A tryptophan on a helix of the target, ribosomal RNA large subunit methyltransferase H from Lentisphaera, offered a broad aromatic face to the binder. Around it lay a site of helices and loops that mixed nonpolar and charged side chains. The binder was a helical miniprotein of 94 residues. All structures here were computed, and every effect on binding is a prediction drawn from them, not a measurement.

Target sequence: MIRVDFLVIGKTKEKWIQTGIDKYLKRLKPYANLTLKELPDQAVDKRKDSKILQAVSSRDLLILLDEKGLEFASVEGAKWLEKKAHHCSGKLIFVVGSAYGFTEEEYSRANHTLSLSKMTFTHEMVRVFFLEQLYRMLSIQKGTPYHHV

Starting binder: SEFERFFRALLAWSEEEESEYAIREKGGDPFYRAELAENGITDDEGAARIRATVSRIRAIVRRRLDGGGEDDEFTLDEFAVLRVLARKAALAAQ

Predicted starting complex, target first:
């Protein structure tokens, strides 16, 4: 099973989003060793230590979820994810930024930047929609029909 | 809040798109059919299921905008469709 850390900035305040997060975390258990971590809700301050970078080791792949990142169709994303998981000795770490985005240091350390869409979702919506997309990609990899259920 | 604005944009868009759903079998929206295929929906039964899911989403969103304290939850299918609708609503707003 792949090891995934999912980092978000601040608590999820919207109940409909938190409920969706919980549903997808449960559905993801057979496919991934996934841990959701809520980091302190802080304004971006380039003079402060990055809590994101403190969670990343040299063996880990850091992937930022950002509007400017690469966007994949679900099948292409599933192949991309499988390849990265196969060649990673650590964890795949996906990060949803705050409303203020990522620091230059965080961009410099990132191995990849991905986009769910070229349009702006709120940072809380990205949390549940990323988990939906992750579930879809892993279901494709296992040949388990998600769209057929 | 930004969620209220988002939900109002979604309702405004989906009402217009619901009218287009009624006629799409005749000429088809190639982009919509491509979206259905990407989500594993490749026939008319799948399209009808998406239409029903959109109707449920709209009902939930309307109740929330009316100040309802209901704890309505979206299903997994509804979250998948909601992501697609949110993308289309954001494009239409530009």
């Amino acid at each position: 099973m792949i090891r995934v850390d999912f980092l978000v900035i601040g608590k999820t305040k919207e109940k409909w989003i938190q409920t969706g997060i919980d549903k997808y975390l449960k559905r993801l258990k057979p496919y991934a060793n996934l841990t959701l971590k809520e980091l302190p809700d802080q304004a971006v301050d380039k003079r402060k230590d990055s809590k994101i970078l403190q969670a990343v080791s040299s063996r880990d792949l850091l992937i930022l979820l950002d509007e400017k990142g690469l966007e994949f169709a679900s099948v292409e994303g599933a192949k991309w994810l499988e390849k990265k998981a196969h060649h990673c000795s650590g964890k795949l770490i996906f990060v949803v930024g705050s409303a203020y985005g990522f620091t230059e240091e965080e961009y410099s350390r990132a191995n990849h930047t991905l986009s769910l869409s070229k349009m702006t979702f709120t940072h809380e919506m990205v949390r549940v929609f990323f988990l939906e997309q992750l579930y879809r990609m892993l279901s494709i990899q296992k040949g388990t029909p998600y769209h057929h259920v | 809040s930004e969620f209220e604005r988002f939900f109002r944009a979604l309702l405004a868009w989906s009402e217009e798109e619901e009218s287009e759903y009624a006629i799409r079998e005749k000429g088809g929206d190639p982009f919509y059919r491509a979206e259905l295929a990407e989500n594993g929906i490749t026939d008319d039964e799948g399209a009808a299921r998406i239409r029903a899911t959109v109707s449920r989403i709209r009902a939930i969103v309307r109740r929330r905008l009316d100040g309802g304290g209901e704890d309505d939850e979206f299903t997994l299918d509804e979250f998948a469709v909601l992501r697609v609708l949110a993308r289309k609503a954001a494009l239409a707003a530009q």

In the starting model, the binder's first and fifth helices made most of the contacts, and binder F3, F7, R64, F74, F79 and L82 gathered around that tryptophan, target W16. Each step made substitutions in the parent, meaning the best design so far, and was compared with it.

## Step 1: R64M

The predicted affinity conferred by R64M exceeded that of the parent. Both arginine and methionine, on the binder's fourth helix, lay against target W16. Methionine probably suited the spot because it kept a long, flexible chain on the ring without bringing a charge into nonpolar surroundings. Binder Q94 also picked up a contact with target M119. R64M was carried forward.

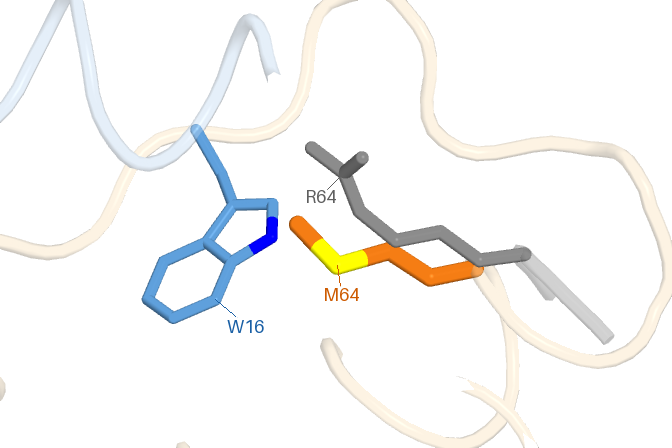
R64M beside target W16, with the old side chain in gray, the new one in orange and target residues in blue. Here and below, any dashes link polar atoms that lie close in one sampled model; the description keeps to bonds found in a majority of the models.

## Step 2: F79G

For F79G, the computed verdict was strongly detrimental. From the fifth helix, binder F79 had filled the space among target W16, G20, Y24 and V128. With glycine there, the binder could not be placed reliably on the target. Removing the ring presumably left a cavity, and glycine may also have loosened the helix. The parent was kept.

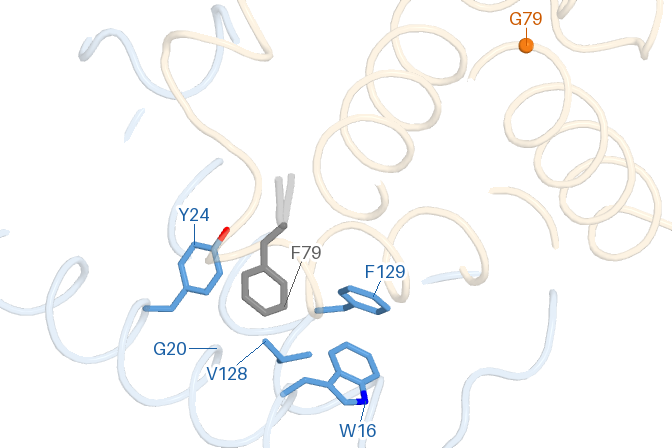
F79G, overlaid on the parent's pose, among target W16, G20, Y24, V128 and F129.

## Step 3: R87V

There was reason to expect that R87V made binding neither stronger nor weaker. In the parent, binder R87 on the fifth helix formed a salt bridge with target E71. Valine gave this up and touched target F121 instead, while binder A86 lost contact with target F129. The nonpolar gain may have offset the losses, or the salt bridge may have been worth little. R87 stayed.

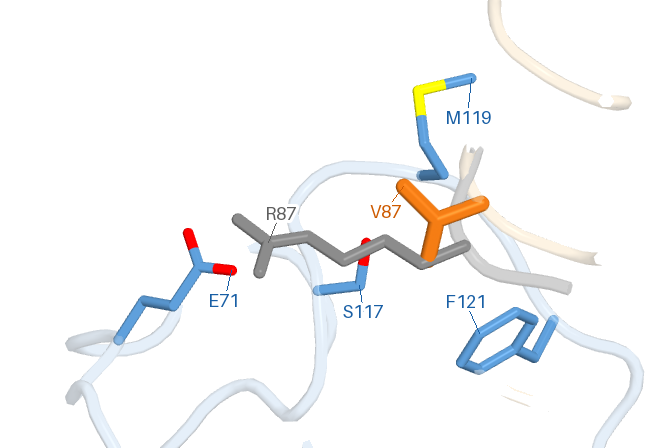
R87V near target E71, S117, M119 and F121.

## Step 4: F79M+R83F

F79M+R83F made predicted binding much weaker. Binder F79 had occupied its pocket beside target W16. One helical turn along, binder R83 had lain against target F129 and Q133 and formed a salt bridge with target E132, though close to the like charge of target R136. The variant had no dependable modelled pose. Losing the ring at position 79 would fit step 2, but the two substitutions could not be separated, and neither was kept.

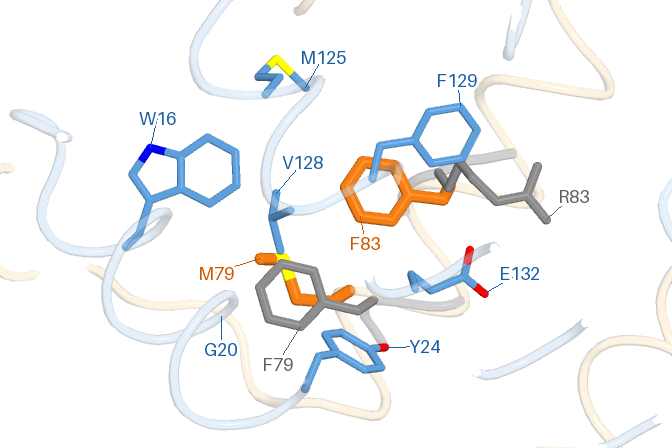
F79M+R83F with target W16, G20, Y24, M125, V128, F129 and E132.

## Step 5: D77E+A86R

The D77E+A86R variant was predicted to be a far weaker binder than the parent. On the fifth helix, binder D77 had only grazed target V149, whereas binder A86 had sat against target F121 and F129. No convincing complex emerged for the variant. A long, charged arginine seemed a poor fit where a methyl group had met aromatic rings, although D77E may have contributed. Both were discarded.

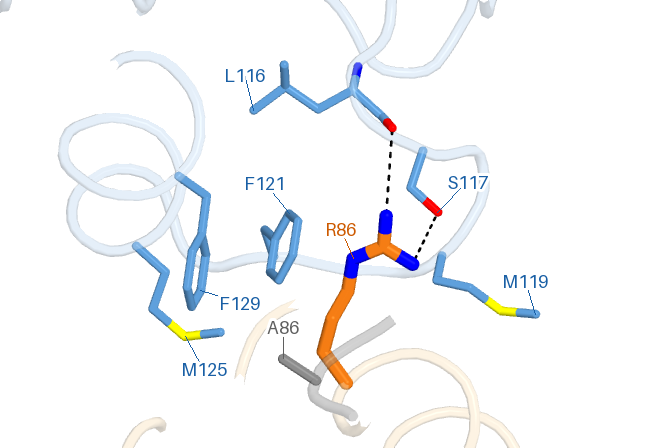
A86R near target L116, S117, M119, F121, M125 and F129.

## Step 6: D71G+Q94N

The binder carrying D71G+Q94N roughly matched the parent in predicted binding. Binder loop residue 71 only brushed target K15, whether aspartate or glycine. At the binder's C-terminus, asparagine touched target M119 as glutamine had. Binder R83 lost its close packing with target E132. The substituted positions thus did much the same as before, and the parent remained in place.

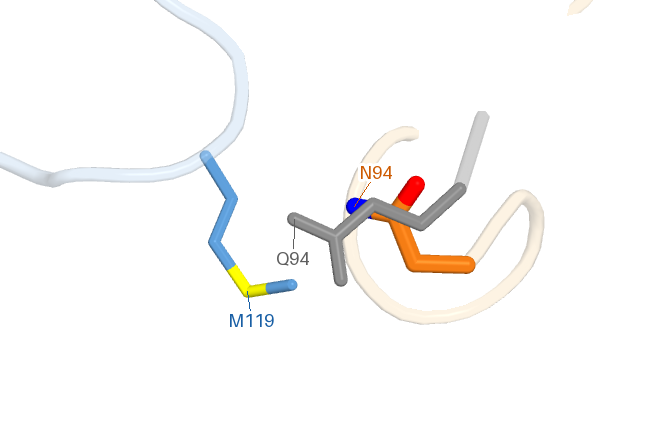
Q94N beside target M119.

## Step 7: F6Y

The affinity computed for F6Y about equalled that of the parent. On the binder's first helix, tyrosine preserved the phenylalanine's contact with target M125, reached target T122 and formed a hydrogen bond to the backbone of target T120. Binder R87 gained contact with target F121, while binder R83 again fitted less closely against target E132. The new hydrogen bond brought no net benefit, perhaps because it only replaced bonds to water. F6 was retained.

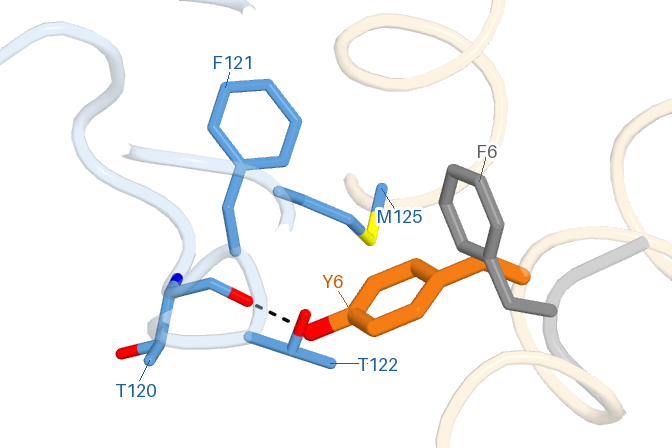
F6Y with target T120, F121, T122 and M125.

## Step 8: F3I+R83Y

For F3I+R83Y, the computed verdict was beneficial. On the first helix, binder F3 had touched target E14, W16, I17, T122 and M125, of which isoleucine kept only E14. At binder position 83, tyrosine gave up the salt bridge with target E132 but held on to target F129 and Q133, added target F121 and formed a hydrogen bond to the backbone of target L116.

The swap also removed a positive charge from beside target R136. These changes made tyrosine the likelier source of the gain, though neither substitution was tested alone. The phenylalanine tried here in step 4 had lacked the hydroxyl and had come with F79M. F3I and R83Y both entered the parent.

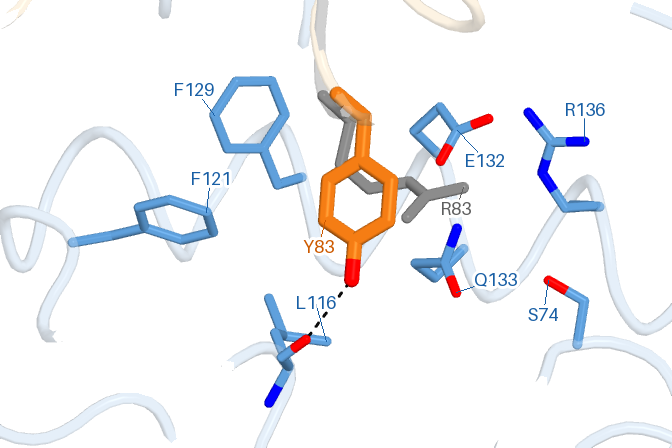
R83Y among target S74, L116, F121, F129, E132, Q133 and R136.

## Step 9: A80M+L82V

There was reason to expect that A80M+L82V made binding much weaker. On the fifth helix, binder A80 had rested against target Y146 and binder L82 against target F129. The modelling found no trustworthy arrangement for the variant. Methionine may have overfilled a tight space, or the shorter, beta-branched valine may have lost reach and suited the helix less well. The parent was unchanged.

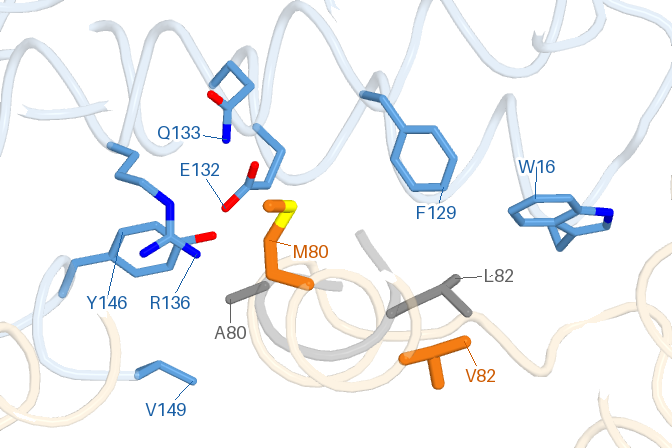
A80M+L82V, overlaid on the parent's pose, with target W16, F129, E132, Q133, R136, Y146 and V149.

## Step 10: L91M

L91M made predicted binding no different. Binder L91, near the end of the fifth helix, had only skimmed target M119, and methionine made no consistent contact with the target. The position appeared too peripheral for this conservative exchange to matter, and leucine stayed.

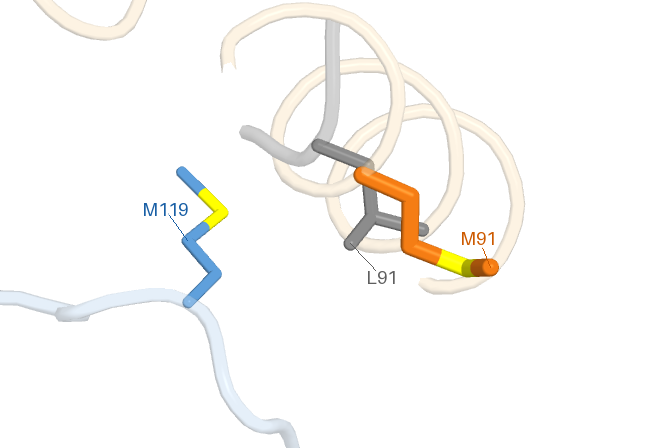
L91M near target M119.

## Step 11: F74L+A80I

The F74L+A80I variant was modelled as a far weaker binder than the parent. Binder F74 had reached from a loop onto target W16, and binder A80 had met target Y146. The variant's position on the target was left uncertain. A second large loss with a bulkier residue at position 80 suggested that room there was limited. Each had come with another substitution, however, and here losing the aromatic ring beside target W16 could also explain the result. Neither change was kept.

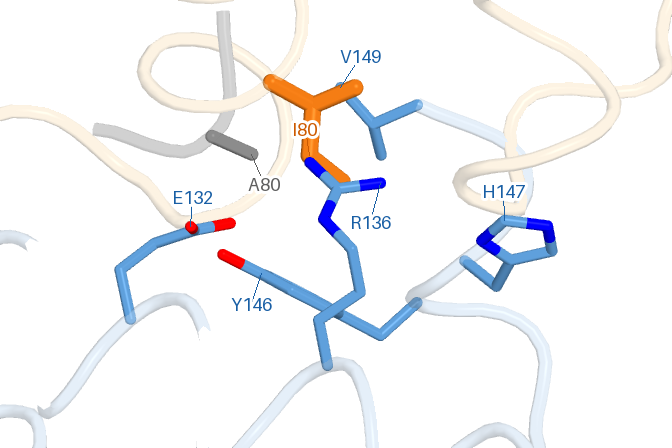
A80I, overlaid on the parent's pose, near target E132, R136, Y146, H147 and V149.

## Step 12: A89V+Q94M

The binder carrying A89V+Q94M outperformed the parent in predicted binding. Binder position 89, on the fifth helix, had no persistent target contact as either alanine or valine. The terminal methionine lay against target M119 as glutamine had, plausibly making a better nonpolar partner. Elsewhere, binder I3 and L82 gained contact with target W16, and binder F31 with target I140. This hinted at a shift in how the binder sat, but credit could not be assigned to either substitution. Both were carried forward.

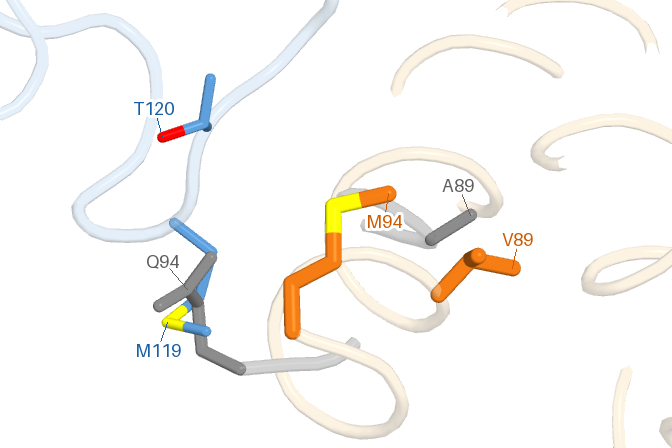
A89V+Q94M near target M119 and T120, with the earlier binder overlaid on the variant's pose.

## Step 13: K26F

The predicted affinity conferred by K26F exceeded that of the parent. On the binder's second helix, lysine had made no lasting contact with the target, whereas phenylalanine settled against target H147. Binder D29 gained a hydrogen bond to the same histidine, while binder L76 lost its backbone hydrogen bond to target Y24. An aromatic ring is a good partner for a histidine ring, and it probably helped secure this target loop. K26F joined the parent.

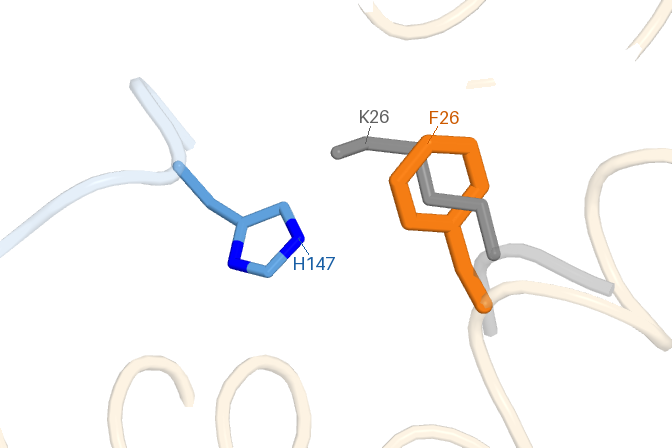
K26F beside target H147.

## Step 14: D77L

For D77L, the computed verdict was detrimental. In the current parent, binder D77 lay against target H148 and formed a hydrogen bond to its backbone. Leucine could not make that bond and had no stable target contact. Binder F26 and D29 also lost hold of target H147, and binder F31 exchanged target V75 for R136. The aspartate seemed to help position the histidine loop for other binder residues, and it was retained.

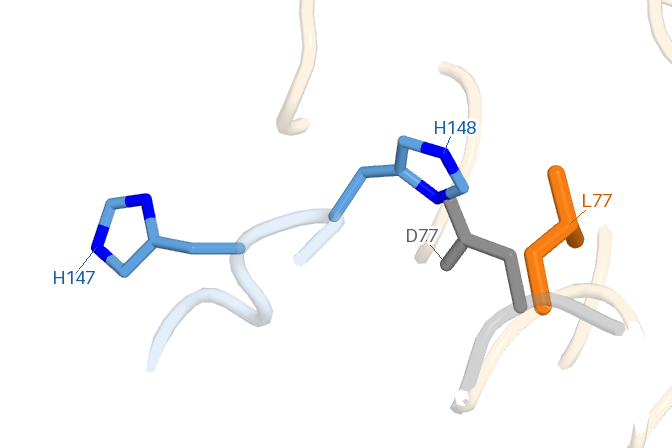
D77L near target H147 and H148.

## Step 15: E70R

There was reason to expect that E70R left binding about the same. Binder E70, in a loop, had made only glancing contact with target K15, and arginine made none consistently. Reversing the charge probably mattered little because the side chain lay mostly in solvent. The parent was kept.

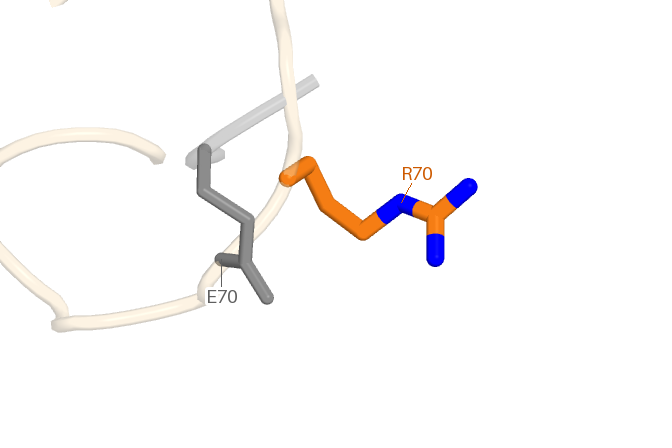
E70R, with no target residue close enough to be drawn.

## The resulting design

The best design was the one from step 13, carrying F3I+K26F+R64M+R83Y+A89V+Q94M. It was predicted to bind far better than the starting binder, with a confidently modelled interface.

Final binder: SEIERFFRALLAWSEEEESEYAIREFGGDPFYRAELAENGITDDEGAARIRATVSRIRAIVRRMLDGGGEDDEFTLDEFAVLYVLARKVALAAM

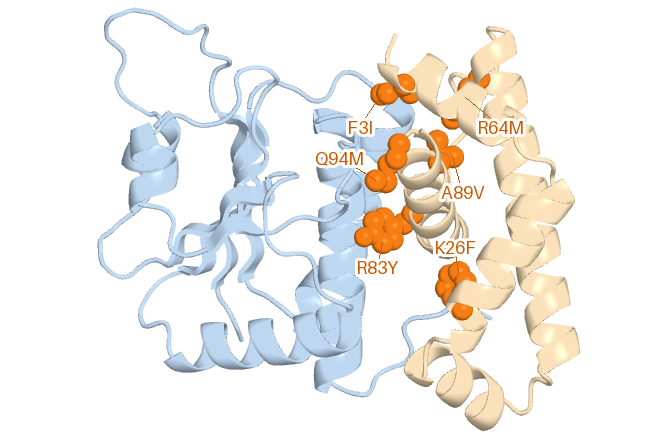
The final complex, with the target in pale blue, the binder in pale orange and side chains that differ from the start as orange spheres.

The predictions favored nonpolar cover for target W16, supplied by binder F7, M64, F74, F79 and L82. The clearest need was a large side chain at binder position 79, where both variants lacking phenylalanine fared very poorly. At the target's histidine loop, they favored an aromatic ring at binder position 26 against H147 and an aspartate at position 77 bonding to the backbone of H148.

Less certainly, because they came in pairs, the results favored tyrosine at binder position 83, reaching target F121, F129 and the L116 backbone, and methionine at position 94 against target M119. On similar evidence, they argued against enlarging binder A80, putting a bulky charge at A86 or shrinking F74 and L82. The substitutions tried at binder positions 6, 70, 71, 87 and 91 made little predicted difference, even when they added a hydrogen bond or removed a salt bridge.